Designing a minibinder against primosomal replication protein N

A proline, its rigid ring set in a short loop between two strands, is the most distinctive residue of this site on primosomal replication protein N from Pseudomonadota. The site also includes two methionines and a polar loop carrying lysine and arginine. All structures and binding outcomes here are computational estimates, and none has been measured.

The target sequence is: MPDNRVVLSGQIVALDPLRFTPAGIPALNLTLGHRSKQVEAGMEREVECEVNVMAMGDLAQQTSRCKIGDGLNVQGFLAKKSRNSSHLVLHANRIELTDSYS

The starting design, a helical binder of 88 residues, is: SEEEKKILKEIDWFWFDLMNADSAEEFKLNLKDFLDFYAKYPALSKRYRKYYKYTYEEIVENKGELLKEVIKELSPEQLKALEEIKNQ

Computed backbone of the complex, before any changes:
């Protein structure tokens, strides 16, 4: 199976209310704000971006208790935001709360 | 059954696509696919009627203005499916 694995840390900058699919599965959309310094082609660059994150099931339920400003480490895979979208979403399969000052 | 699990998963997938559409064009395409899927499996659509009705109600609540615009571009078969879902 081809790799599709992303790990990203950041802070919650937007947190939607917990929602439920027609089958009753919890679904949560949030926006993770990321800032770091990375090395690219031997040169340091600052990276700042906001990434849409989606969680399902128990992960969504647990993460819905977070608040704006909380730090998260998110692991998951990239997919289109919707079938016909040009935008990507990070589909989380693991989320860890980090120190809000980290 | 495996077929029923696939259908239920597809209904959840359509809900997800409709709620997360970024433009009127994307919403239109997703809505057309949703209605076509409803029409494709009449026995299962009857069985899972409440799931389709829930998705319709979510569209009205969260995408009502887009629905009004897109409804003009639905085929007769798609309009029939929409009315069936809306009414039960």
């Amino acid at each position: 199976m081809p790799d599709n694995r992303v790990v990203l840390s950041g802070q919650i900058v937007a947190l939607d209310p917990l929602r439920f699919t027609p089958a009753g599965i919890p679904a949560l959309n949030l926006t993770l704000g990321h800032r770091s310094k990375q090395v690219e082609a031997g040169m340091e660059r600052e990276v700042e971006c906001e990434v849409n994150v989606m969680a399902m099931g128990d992960l969504a339920q647990q993460t819905s208790r977070c608040k704006i400003g909380d730090g998260l480490n998110v692991q998951g895979f990239l997919a289109k935001k919707s079938r016909n979208s040009s935008h990507l979403v990070l589909h989380a399969n693991r989320i860890e709360l980090t120190d809000s000052y980290s | 059954s495996e077929e029923e699990k696939k259908i239920l998963k597809e209904i959840d997938w359509f809900w997800f696509d409709l709620m997360n559409a970024d433009s009127a064009e994307e919403f239109k395409l997703n809505l057309k696919d949703f209605l076509d899927f409803y029409a494709k499996y009449p026995a299962l659509s009857k069985r899972y009627r409440k799931y389709y009705k829930y998705t319709y109600e979510e569209i009205v609540e969260n995408k009502g203005e887009l629905l009004k615009e897109v409804i003009k571009e639905l085929s007769p078969e798609q309009l029939k499916a929409l009315e069936e879902i809306k009414n039960q």

The proline is the target's Pro22, and the polar loop includes Lys81 to His87. The binder's first and third helices meet the region around Pro22, while its second helix and the end of the first face the polar loop. Each mutant is compared with its parent, the best design so far.

The mutant D12M, in the first helix, ranks lower than the starting design. The binder's Asp12 hydrogen-bonds to the target's Thr21 and to the backbone of Ala23, and packs against both. Methionine keeps only the packing on Thr21. Its thioether is a poor substitute for a carboxylate, so the lost hydrogen bonds are the likely cost.

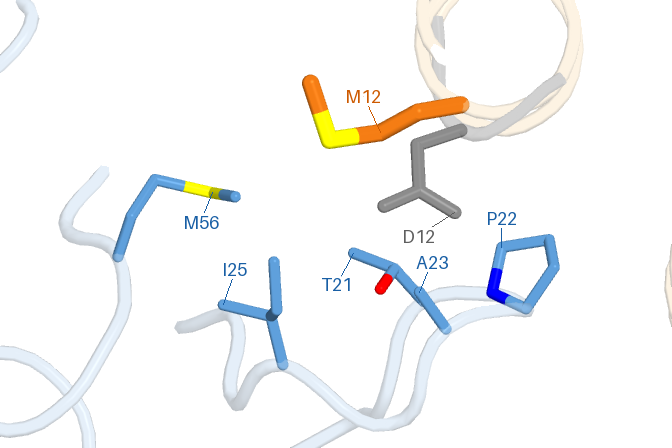
D12M near the target's Thr21, Pro22 and Ala23, with the old side chain gray, the new one orange and target residues blue. Only one of the repeated predictions is pictured each time, with dashes for its possible hydrogen bonds; the description keeps to bonds found in a majority of the models.

Combining D12K with D22N is expected to reduce affinity sharply. The binder's Asp22, in the loop after the first helix, forms a salt bridge with the target's Lys81 and a hydrogen bond with Ser85. Asparagine removes its charge, while lysine reverses the charge at position 12. The mutant cannot be placed reliably on the target, and either replacement could be responsible.

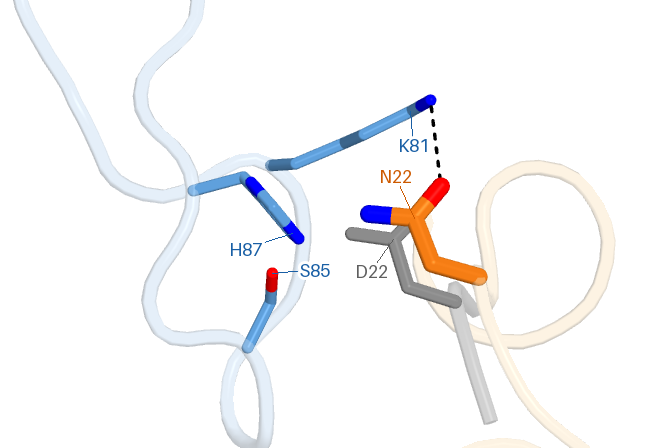
D22N beside the target's Lys81, Ser85 and His87.

F16L, in the first helix, is predicted to be beneficial. Phenylalanine lies against the target's Met54 and His91, whereas leucine touches Met54 and Met56. Hydrogen bonds also appear from the binder's Asn20 to the target's Asn29 and from its Glu26 to Ser82, although contacts with the target's Arg19 are lost. The smaller hydrophobic side chain may let the helix settle better. This mutant becomes the parent.

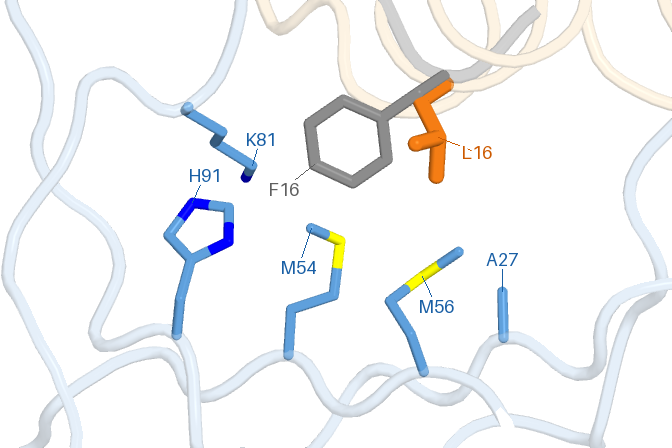
F16L among the target's Met54, Met56 and His91.

The triple mutant D17Y, Y51W and Y54N ranks far lower. In the parent, Asp17 makes a salt bridge with the target's Arg83, Tyr51 rests on Pro22 and Ala23, and Tyr54 hydrogen-bonds to the backbone of Phe20. The replacements remove a charge, enlarge one ring and delete another. No dependable binding arrangement emerges, and their effects cannot be separated.

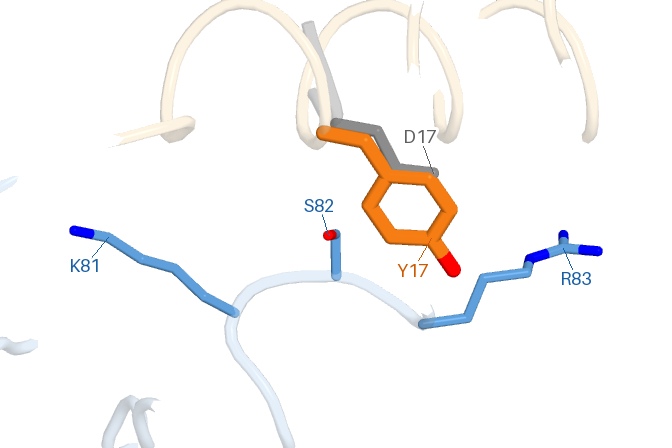
D17Y beside the target's Lys81, Ser82 and Arg83.

R49K, in the third helix, is predicted to be neutral. Neither side chain keeps contact with the target, and the positive charge is conserved. The binder's Leu16 slips off Met54 without apparent cost, and the parent stays.

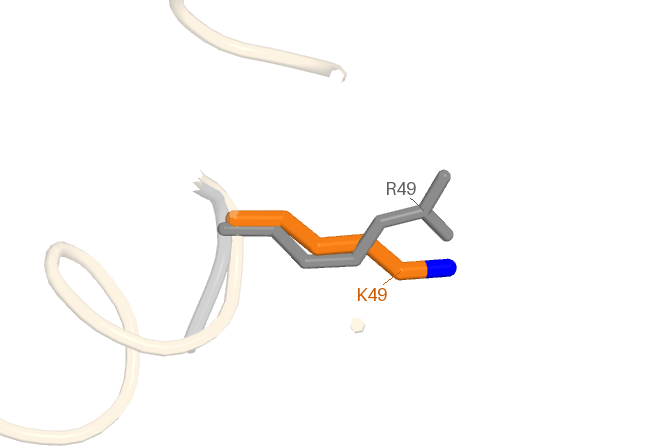
R49K, with no target residue close enough to be drawn.

Together, F14D, W15Q and T55L are predicted to be strongly deleterious. The binder's Trp15 covers the target's Arg19 through Pro22 as well as Ala27, Phe14 leans on Arg83, and Thr55 only grazes Pro22. The mutant's position on the target is uncertain. Losing the broad tryptophan ring is a plausible cause, but it is not tested alone.

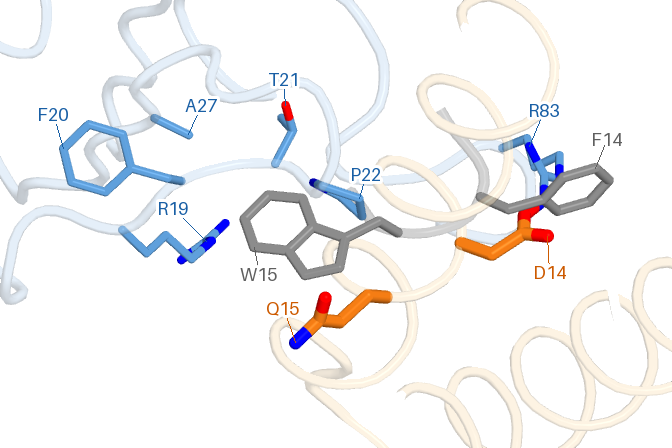
W15Q and F14D with the target's Arg19 to Pro22, Ala27 and Arg83.

With F14Y, N20E and L29H, the design ranks about level with the parent. Glu20 keeps the hydrogen bond to the target's Asn29 and adds a salt bridge to Arg19, but gives up a bond to the Lys81 backbone. Tyr14 hardly reaches Arg83, and His29 packs on Asn84 as leucine does. Gains and losses may cancel, and nothing is carried forward.

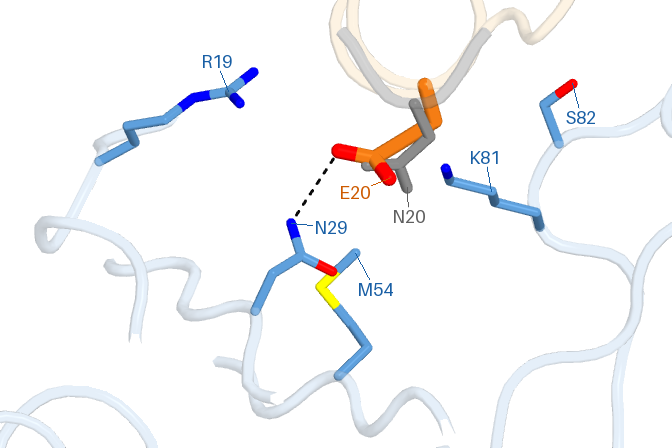
N20E among the target's Arg19, Asn29, Met54 and Lys81.

E26K, in the second helix, is far inferior by the score. Lysine still lies against the target's Asn84 and Ser85, but glutamate's hydrogen bond to Ser82 disappears, as does the salt bridge from the binder's Asp22 to Lys81. A positive charge is probably unwelcome beside a loop that already carries Lys81 and Arg83.

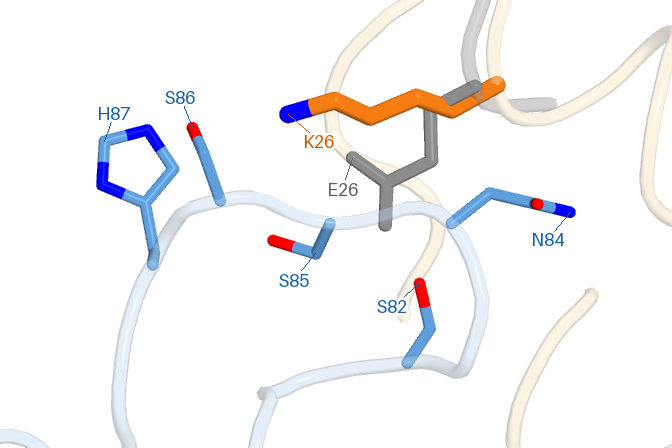
E26K against the target's Ser82, Asn84 and Ser85.

A large drop in affinity is expected from D12N, D17F and E26R together. They remove the carboxylates that engage the target's Thr21, Arg83 and Ser82, respectively, and no credible complex is modelled. Arginine at position 26 echoes the preceding lysine, though all three replacements may contribute.

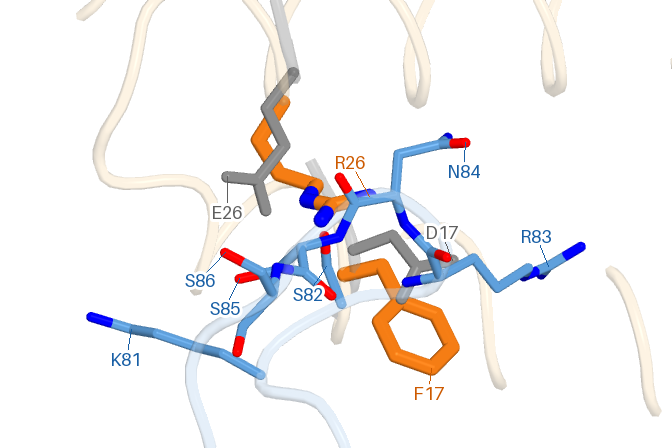
E26R and D17F, laid onto the parent's pose, near the target's Lys81 to Ser86.

E26A leaves the ranking essentially unchanged. Alanine touches only the target's Asn84, so the Ser82 hydrogen bond is gone, and the bridge from the binder's Asp22 to Lys81 again breaks. Since these losses are tolerated here, lysine's penalty more likely comes from what it adds, particularly its charge. The parent is retained.

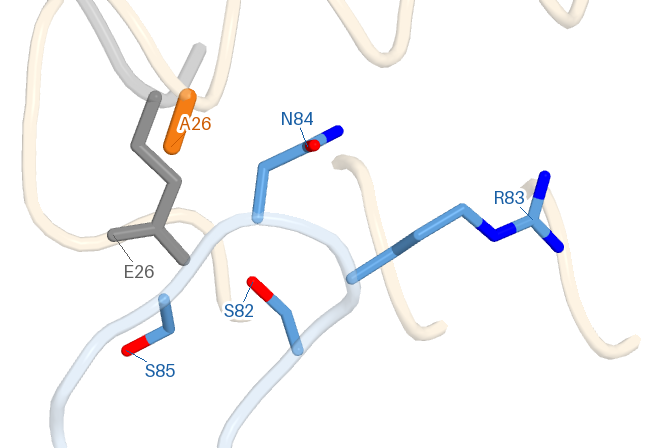
E26A near the target's Ser82, Asn84 and Ser85.

The pair E26D and L29F is expected to enhance affinity. The shorter Asp26 keeps the hydrogen bond to the target's Ser82 and adds one to the backbone of Asn84. Phe29 spreads across Arg83 and Asn84, where leucine meets only Asn84. Arg83 also gains bonds from the binder's Asn30 and Asp33 while losing some contact with the first helix. The second helix seems to fit the loop better, and both replacements enter the parent.

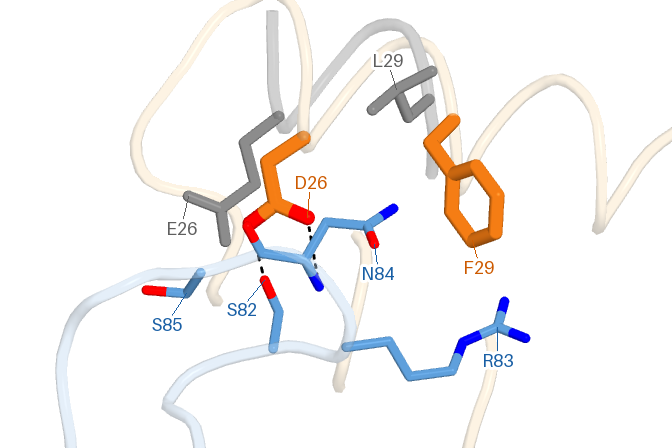
E26D and L29F along the target's Ser82 to Ser85.

L8D makes no appreciable difference to the score. Neither leucine nor aspartate holds a lasting target contact from this early part of the first helix, which may explain the tolerance. Leu8 stays.

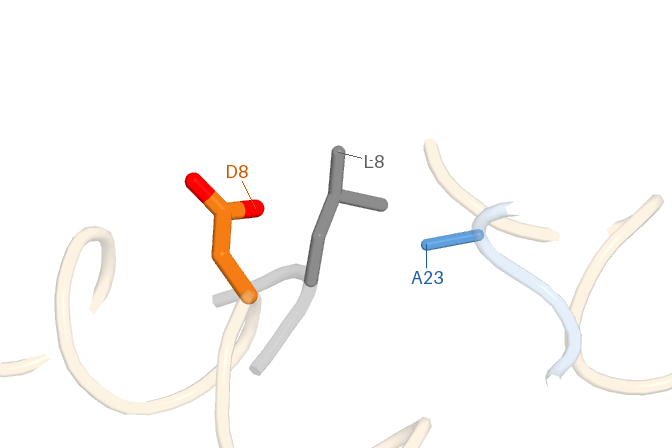
L8D near the target's Ala23.

The mutant with W13D, W15Y and Y52F is superior by the score. Tyr15 gives up tryptophan's contacts with the target's Arg19 and Ala27, but still covers Phe20, Thr21 and Pro22 and adds a hydrogen bond to the Phe20 backbone. Nearby, the binder's Leu16 now packs on Thr21 and Met56, and Leu8 reaches Ala23. The new hydroxyl is an attractive explanation, yet positions 13 and 52, which stay off the target, could act indirectly. All three replacements are carried forward.

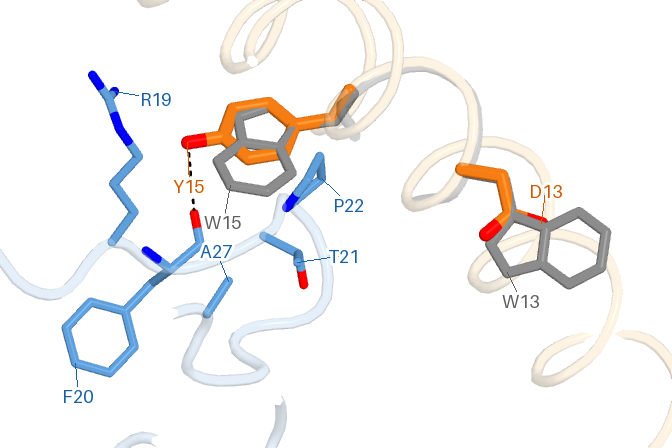
W15Y and W13D, with the target's Arg19 to Pro22 and Ala27.

Y54I, in the third helix, is predicted to be deleterious. Isoleucine still touches the target's Pro22 but cannot make tyrosine's hydrogen bond to the Phe20 backbone. Hydrophobic contact alone appears insufficient here.

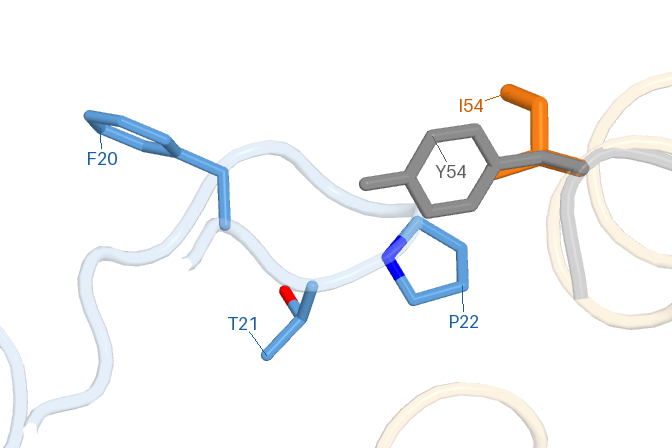
Y54I beside the target's Phe20, Thr21 and Pro22.

F29L with E61K ranks much the same as the parent. In this background, phenylalanine and leucine both pack only on the target's Asn84, and position 61 is off the interface. The binder's Asp26 loses its bond to Ser82 while Asn30 gains one, and Phe14 returns to Arg83 as Asp33 lets go. These exchanges may offset each other, and the parent stands.

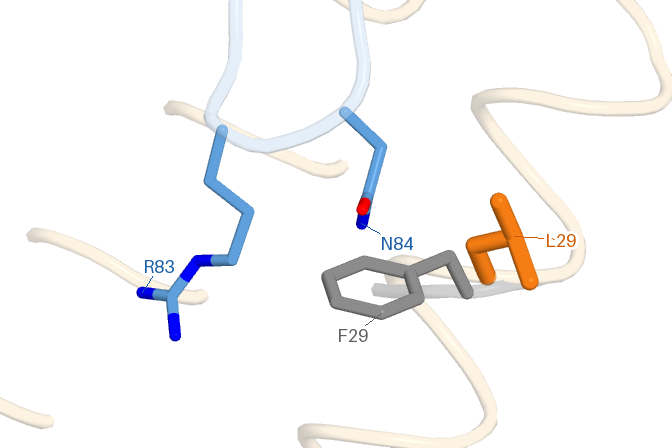
F29L beside the target's Arg83 and Asn84.

Pairing F29L with Y51S is predicted to be neutral, and neither is adopted. Leucine again keeps its contact with the target's Asn84, while serine scarcely reaches Pro22, on which Tyr51 rests. Neither ring seems essential. This hints that Asp26 matters more than Phe29 in their earlier joint gain, although E26D is never tested alone.

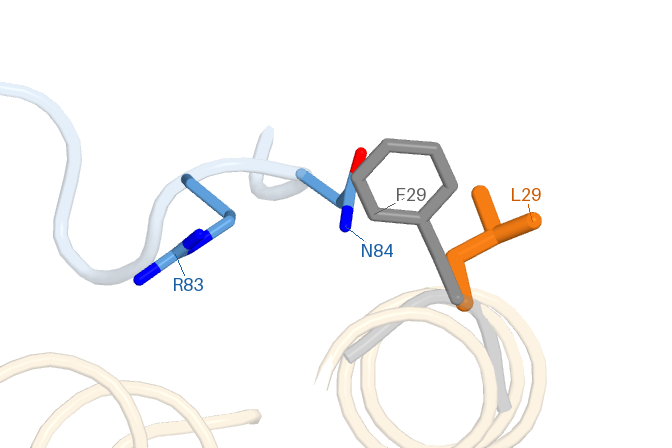
F29L, from the mutant that also carries Y51S, near the target's Arg83 and Asn84.

Lengthening two acidic side chains with D22E and D26E gives a mutant that ranks lower. Glu22 keeps the parent's hydrogen bond to the target's His87 and adds a salt bridge to Lys81. Glu26, however, loses the bonds to Ser82 and the Asn84 backbone. A shorter side chain at position 26 may fit this loop better, though the replacement at 22 could share the cost.

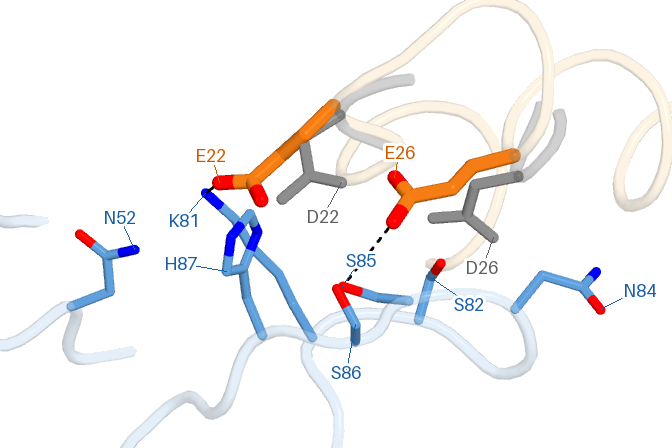
D26E and D22E beside the target's Lys81, Ser82, Asn84, Ser85 and His87.

The best design overall carries W13D, W15Y, F16L, E26D, L29F and Y52F. It ranks far higher than the start, and its interface is predicted with confidence.

Its sequence is: SEEEKKILKEIDDFYLDLMNADSAEDFKFNLKDFLDFYAKYPALSKRYRKYFKYTYEEIVENKGELLKEVIKELSPEQLKALEEIKNQ

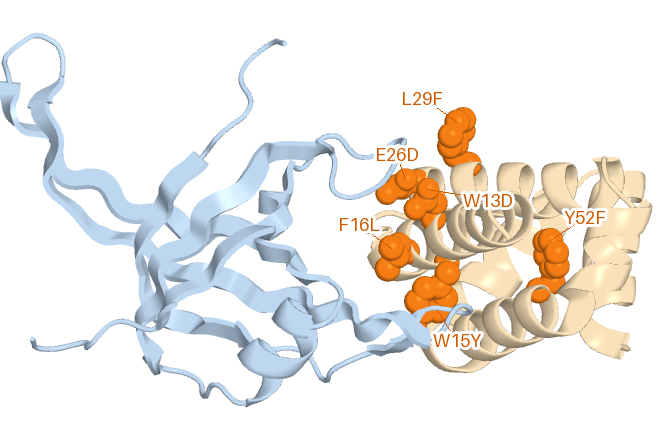
The final complex, with the target pale blue, the binder pale orange and side chains that differ from the start as orange spheres.

Around the target's Pro22, the predictions favor packing combined with hydrogen bonds to the backbone. The binder's Asp12 engages Thr21 and Ala23, while Tyr15 and Tyr54 cover the proline and bond to Phe20. Position 16, facing Met56, favors leucine over phenylalanine. Toward the target's basic residues, the preferred design presents acids: Asp17 and Asp33 pair with Arg83, and Glu58 with Arg19, though none is tested alone. Short aspartates at 22 and 26 meet the polar loop, while positions 29 and 51 appear more permissive. The predictions argue against positive charge at 26, against trading the hydrogen bonds at 12 or 54 for purely hydrophobic contact, and against stripping several interface carboxylates or rings at once.